Minibinder design against bifunctional adenosylcobinamide kinase/adenosylcobinamide-phosphate guanylyltransferase

Target sequence: MKTQISHIEASEYSEITWYNGYTSNIAGEDIIRSEGISIIFGLEHVIEQFLEQDVDHSRGLFRQWLQRLIEWENSSHQNKLYLIGCDIGKGIVPIDSRHRSLRDLVGWCYQDIVERADRVDVIWYGINQRLK

Starting binder sequence: RYHIVNNPSPEDIVRMLKLIVEDIGITSREELEEMMSQFYGIVAESGGEFSEEELEELKELLEEYLEEFEEEQA

Backbone model:
């Protein structure tokens, strides 16, 4: 009986929870409830959910959200956070003011992430470039 | 861990997945298949970010990755 319990310990690796930023409103407070690995996909779309008239305020809201995620990750050595986002600002010149504000917000939020992250990878034209 | 994909192609997306798999330390075919299934579902639901052609290419690349994974585990 005790031997069976020991084999179950190996399963602690594997609780992976996916958060789809494209189809869900995950800017809310209860997005991460489980121990283990949390992967947030569509980060640029999540950032868009914070976009308000005042981009500096929007960035502040994102920073608070990011801080909560980091606190969750630090609360247990079993917790790992992966944030996956796309660059939306590439090559577009005359866009409306909302798209320009969104591009600026995403860029600033990515800078905030880079400041806090222990590892950052940028994948560009099939090439991985590790920044940290 | 944070990953930013610039103007993603299906190849870029699979490369990002490989980095995550390596970082997590997945060594089980069953875990990889489950991860691939969830990963593909999210990409397909991305609201038109990827065309039908890109989704089909992604599927092919994921199958190739799974074959590579099996060979490395042999």
């Amino acid at each position: 009986m005790k031997t069976q319990i020991s084999h179950i310990e190996a399963s602690e690796y594997s609780e992976i929870t996916w958060y789809n930023g494209y189809t869900s409103n995950i800017a809310g407070e209860d997005i991460i409830r489980s121990e283990g690995i949390s992967i947030i996909f569509g980060l640029e779309h999540v950032i868009e959910q914070f976009l308000e008239q005042d981009v500096d305020h929007s960035r502040g809201l994102f920073r608070q959200w990011l801080q909560r995620l980091i606190e969750w990750e630090n609360s247990s050595h079993q917790n790992k956070l992966y944030l996956i986002g796309c660059d939306i600002g590439k090559g577009i010149v005359p866009i409306d003011s909302r798209h320009r504000s969104l591009r600026d917000l995403v860029g600033w939020c990515y800078q905030d992430i880079v400041e806090r992250a222990d590892r950052v990878d940028v994948i560009w034209y099939g090439i991985n470039q590790r920044l940290k | 861990r944070y990953h930013i994909v610039n103007n993603p192609s299906p190849e870029d997306i699979v490369r990002m997945l490989k980095l995550i798999v390596e970082d997590i330390g997945i060594t089980s075919r069953e875990e990889l298949e489950e991860m691939m299934s969830q990963f593909y579902g999210i990409v397909a639901e991305s609201g038109g970010e990827f065309s039908e052609e890109e989704l089909e290419e992604l599927k092919e690349l994921l199958e190739e990755y799974l074959e590579e994974f099996e060979e490395e585990q042999a």

All structures and binding effects described here were predicted by computation, and none were measured.

Step 1. In models of the complex, the H3Q variant bound about as favorably as the starting binder, which remained the working design. Glutamine kept the binder strand's backbone hydrogen bonds to target L83 and G85 but lost histidine's hydrogen bond to target D121. That bond apparently contributed little.

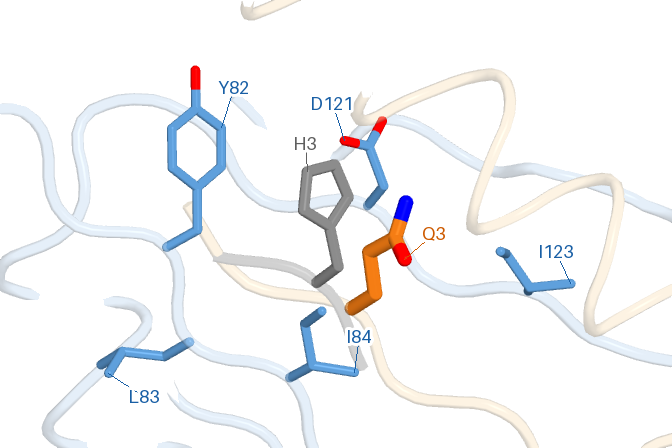
H3Q, with the old side chain in gray, the new one in orange, and target Y82, L83, I84, D121 and I123 in blue. Throughout, dashed lines are the polar contacts of just the one model drawn; a bond that most other predictions lack is treated as absent in the text.

Step 2. With V5E, the binder was predicted to bind much as before, and the replacement was not kept. Valine and glutamate both met target G85 and D87 through the strand's backbone, an interaction that needed neither side chain.

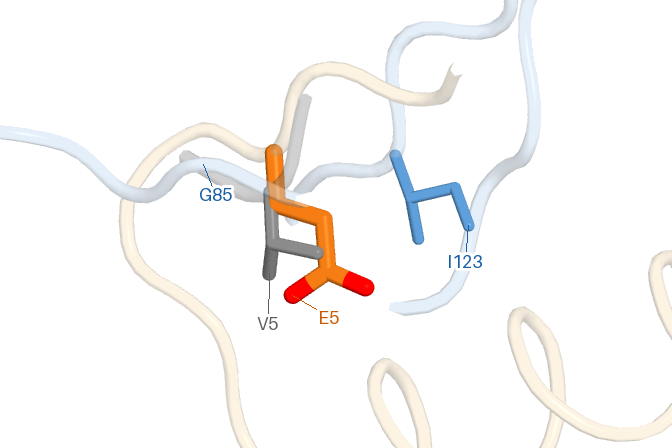
V5E beside target G85 and I123.

Step 3. N6H against the working design was a tie in predicted binding. Histidine preserved this strand position's backbone bond to target I123 and its contact with W124, and added a hydrogen bond to target D87. The extra bond brought no evident benefit, so N6 stayed.

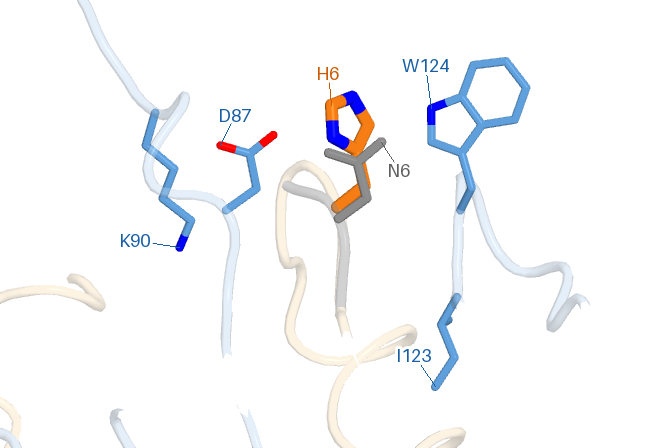
N6H with target D87, K90, I123 and W124.

Step 4. In the modelled complex, the H3F variant bound far more favorably and became the working design. Where histidine had hydrogen-bonded to target D121, phenylalanine settled among target L43, L83, Y110, I113, V114 and V120. The pose shifted, moving the backbone pairing of position 3 from target L83 and G85 to R119 and D121. Binder R1 also gained a salt bridge to target E73 and a hydrogen bond to N74. Burying an aromatic ring in a hydrophobic pocket probably drove the gain, perhaps helped by the repositioned arginine.

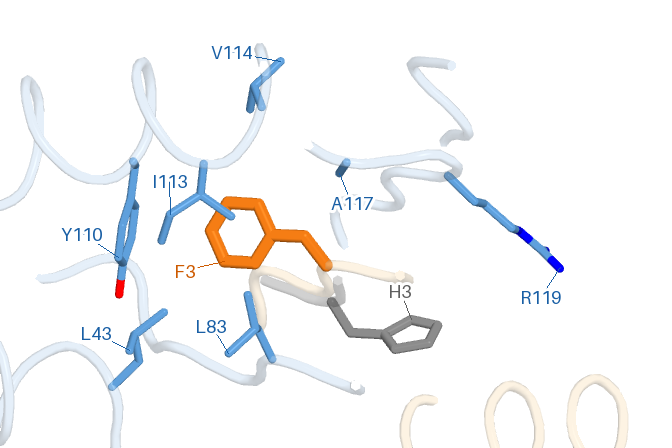
H3F among target L43, L83, Y110, I113 and V114.

Step 5. Carrying R1H, the binder was expected to bind far less readily, so R1 was retained. At the binder's N-terminus, arginine had lain against target I70, formed a salt bridge with E73, and hydrogen-bonded to N74 and the backbone of R116. Histidine lost these interactions while keeping the backbone pairing with target D118 and R119. Being shorter and mostly uncharged, it was probably unable to fill the site or complement E73.

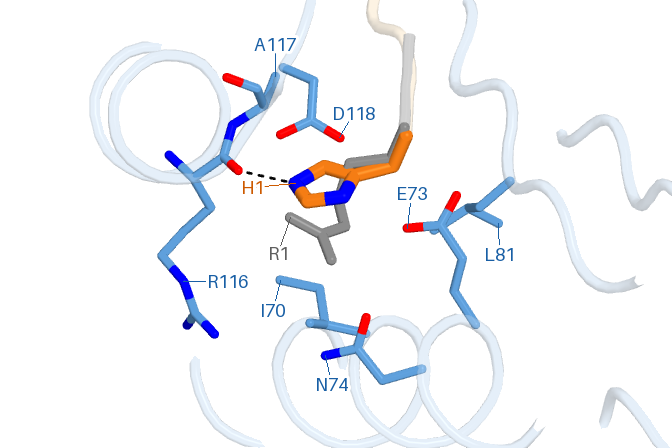
R1H near target I70, E73, N74, R116 and D118.

Step 6. Between N6M and the working design, the predicted binding advantage went to the variant, and M6 was carried forward with F3. In the shifted pose, asparagine had touched target I123 and paired with the backbone of G85 and D87. Methionine kept those contacts and also reached target F41, I84 and C86. A flexible nonpolar side chain likely suited this hydrophobic patch better than a short amide. Histidine had been tried here only in the earlier pose, facing different neighbors.

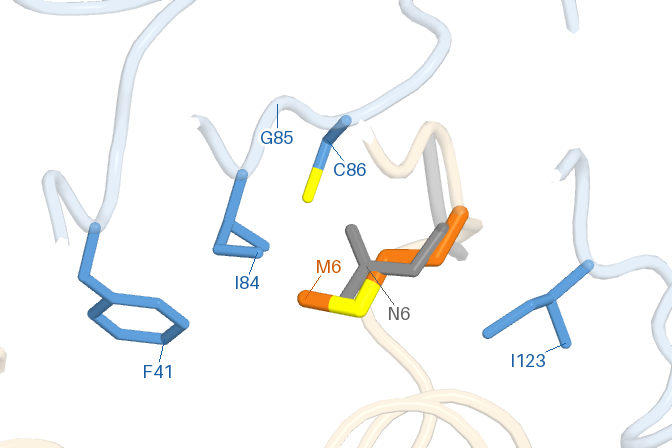
N6M with target F41, I84, G85, C86 and I123.

Step 7. Modelled with the target, the M16Y variant bound far less favorably than the working design and was dropped. Methionine in the binder's first helix had rested against target I84, and tyrosine touched F41 as well. However, binder F39 lost its contact with target F41, and binder S46 lost its hydrogen bond to target N20. The bulky, rigid ring may have crowded the second helix away from these partners.

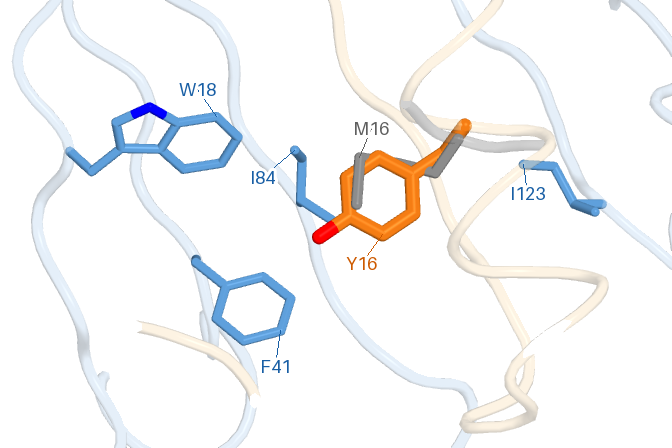
M16Y among target W18, F41, I84 and I123.

Step 8. With E31V, predicted binding stayed about the same, and E31 was retained. Glutamate in the binder's second helix had touched target A10 and Y13, whereas valine reached only Y13. Binder S46 again lost its hydrogen bond to target N20, suggesting that this loss alone did not explain the large penalty of M16Y.

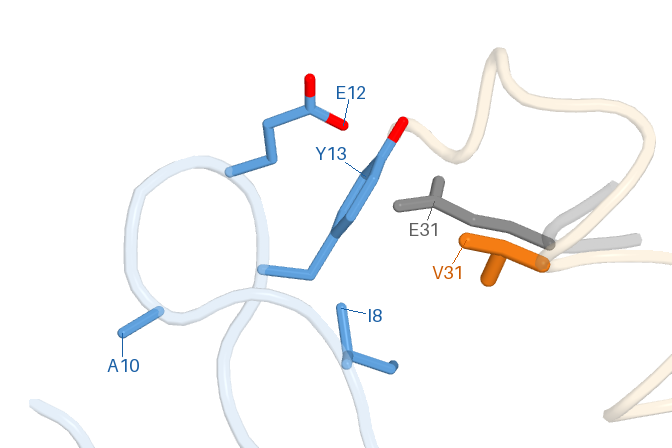
E31V near target I8, A10, E12 and Y13.

Step 9. Comparing D23L with the working design gave the predicted binding advantage to the working design, which kept D23. From the first helix, aspartate had formed salt bridges with target K80 and R119 and a hydrogen bond with Y82. Leucine touched Y82 and R119 but could make none of those bonds, and binder Y2 also lost its hydrogen bonds to target R119 and D121. The negative charge seemed to support a connected polar network.

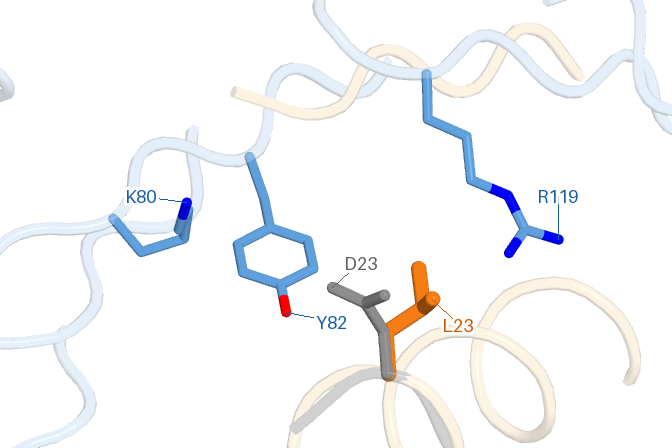
D23L beside target K80, Y82 and R119.

Step 10. In the computed complex, the Y2I variant bound less favorably than the working design and was set aside. Isoleucine maintained the strand's backbone pairing with target L81 and L83 and lay against K80, Y82 and R119, but lacked tyrosine's hydrogen bonds to target R119 and D121. Binder M6 also lost touch with target I123. As with D23L, nonpolar contact appeared to be a poor substitute for polar bonds on this charged surface.

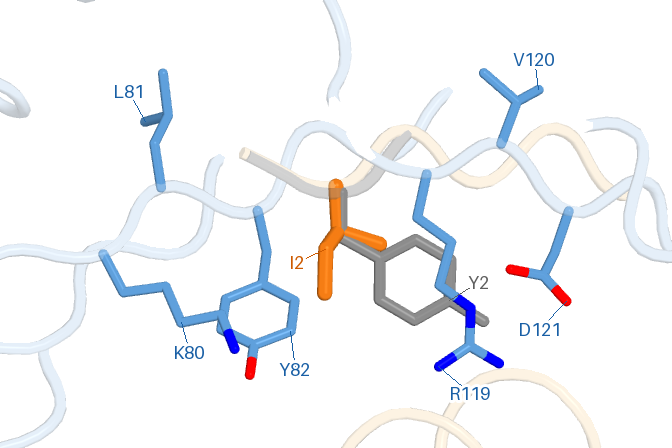
Y2I with target K80, L81, Y82, R119 and D121.

Step 11. Bearing I26V, the binder was predicted to bind as before, and I26 stayed. Isoleucine, in the loop between the binder's helices, had leaned on target Y13, while the shorter valine only grazed it. Close contact there was apparently not essential.

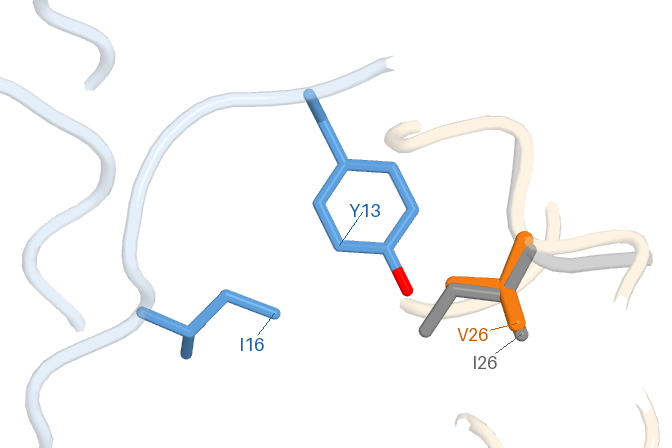
I26V beside target Y13 and I16.

Step 12. For R1W against the working design, predicted binding favored the working design, so R1 remained. Tryptophan kept contact with target I70 and additionally reached L66, L83 and I113, but gave up the salt bridge to E73 and the hydrogen bonds to N74 and the R116 backbone. Its broader hydrophobic contact may explain why the penalty was smaller than with histidine. Both replacements pointed to the value of arginine's charge and hydrogen bonding.

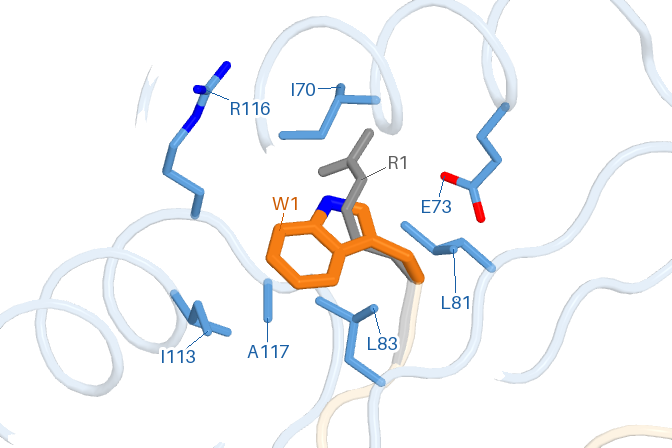
R1W among target I70, E73, L81, L83, I113 and R116.

Step 13. In models of the complex, the V5F variant bound about as favorably as the working design and was not adopted. Since the pose shift, valine had sat against target D87 and Y110, with backbone bonds to D121 and I123. Phenylalanine preserved all of this and extended to target C86 and V122. The contacts did not explain why the added surface failed to help.

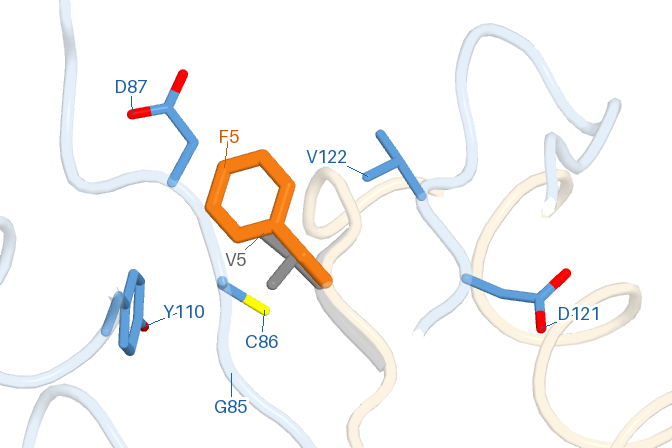
V5F with target C86, D87, Y110, D121 and V122.

Step 14. With E45S, the binder was expected to bind about as readily as before, and E45 was kept. Both side chains at this second-helix position only brushed target N20 and T23, so there was probably little interaction to lose.

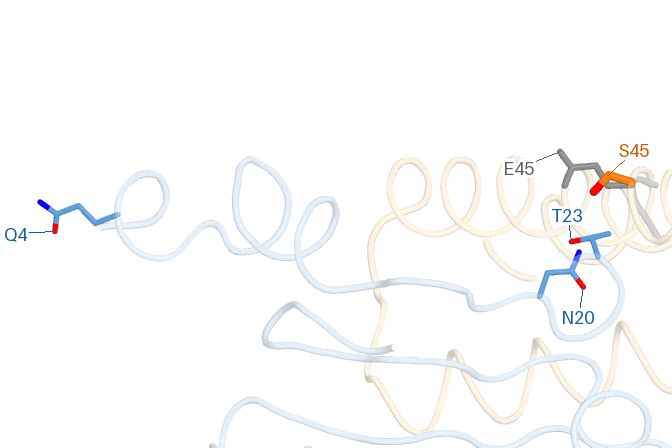
E45S near target Q4, N20 and T23.

Step 15. Between I26T and the working design, the computed binding advantage lay with the working design, which retained I26. Threonine lost the loop's contact with target Y13 and found no lasting partner. Binder D23 also lost its salt bridge to target R119, and binder I42 and V43 lost interactions with target N20 and F41, respectively. Since the similarly sized valine had been tolerated, polarity was the likelier cause, perhaps by unsettling the adjoining helices.

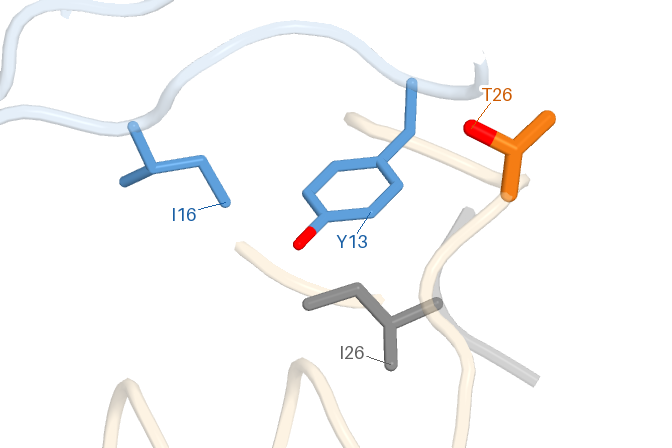
I26T beside target Y13 and I16.

Step 16. Modelled with the target, the V5L variant bound about as favorably as the working design, and V5 stayed. Like phenylalanine, leucine kept valine's contacts and added target C86 and V122. This strand position seemed to depend more on its backbone bonds than on side-chain size.

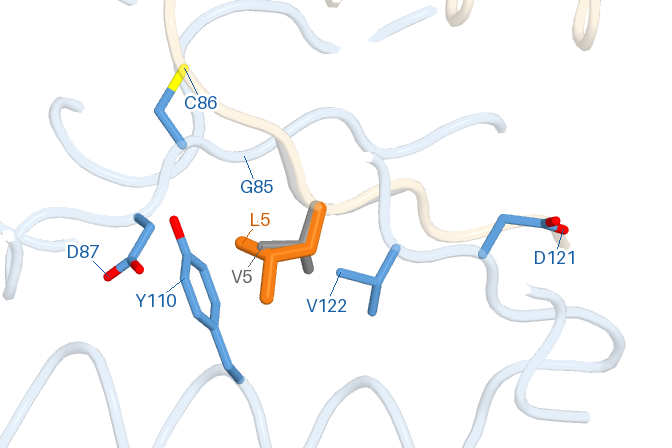
V5L with target C86, D87, Y110, D121 and V122.

Step 17. Carrying E31R, the binder was predicted to bind much as before, and the replacement was not kept. Arginine exchanged glutamate's contacts with target A10 and Y13 for contact with I16 and a hydrogen bond to the S14 backbone, while binder I26 lost touch with target Y13. With acidic, nonpolar and basic residues faring alike, position 31 appeared permissive.

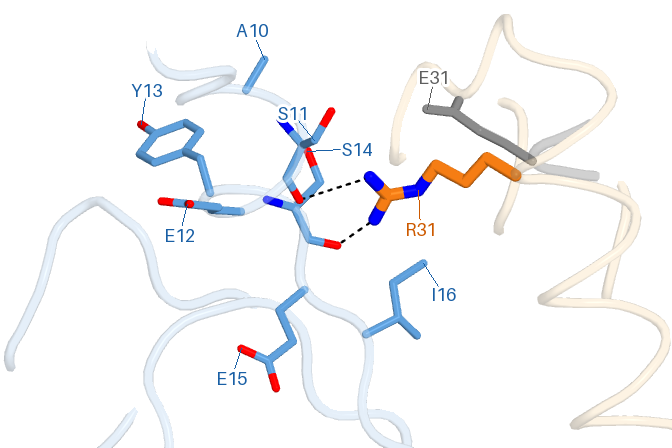
E31R near target A10, Y13, S14 and I16.

The best design overall carried H3F/N6M and was predicted to bind far more favorably than the starting binder, with a confidently modelled interface.

Final binder sequence: RYFIVMNPSPEDIVRMLKLIVEDIGITSREELEEMMSQFYGIVAESGGEFSEEELEELKELLEEYLEEFEEEQA

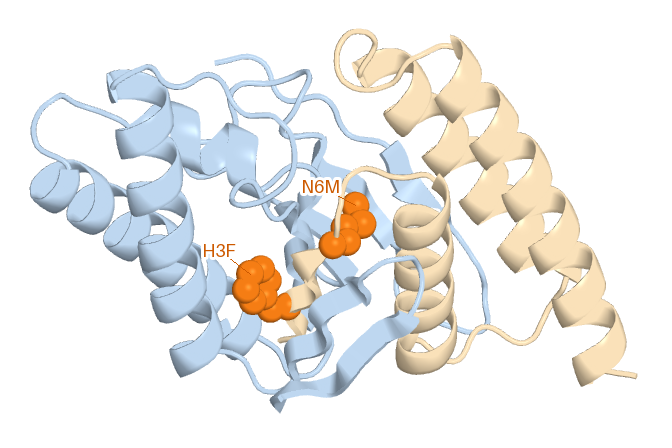
The whole final complex, with the target in pale blue, the binder in pale orange and the H3F/N6M side chains as orange spheres.

The predictions favored a binder whose N-terminal strand paired with the target backbone along L81 to D87 on one side and D118 to I123 on the other. On that strand, they favored phenylalanine at position 3 for the hydrophobic pocket around target L83, Y110 and I113, and flexible, nonpolar methionine at position 6 for the patch around target F41 and I84. Charged surfaces were best met by polar partners: binder R1 for target E73 and N74, binder Y2 for target R119 and D121, and binder D23 for target K80 and R119.

The models disfavored trading those polar partners for hydrophobic residues, and also disfavored histidine at binder position 1, bulky tyrosine in place of M16, and polar threonine at position 26, where isoleucine or valine served. Binder positions 5, 31 and 45 tolerated the replacements tried but offered no predicted gain.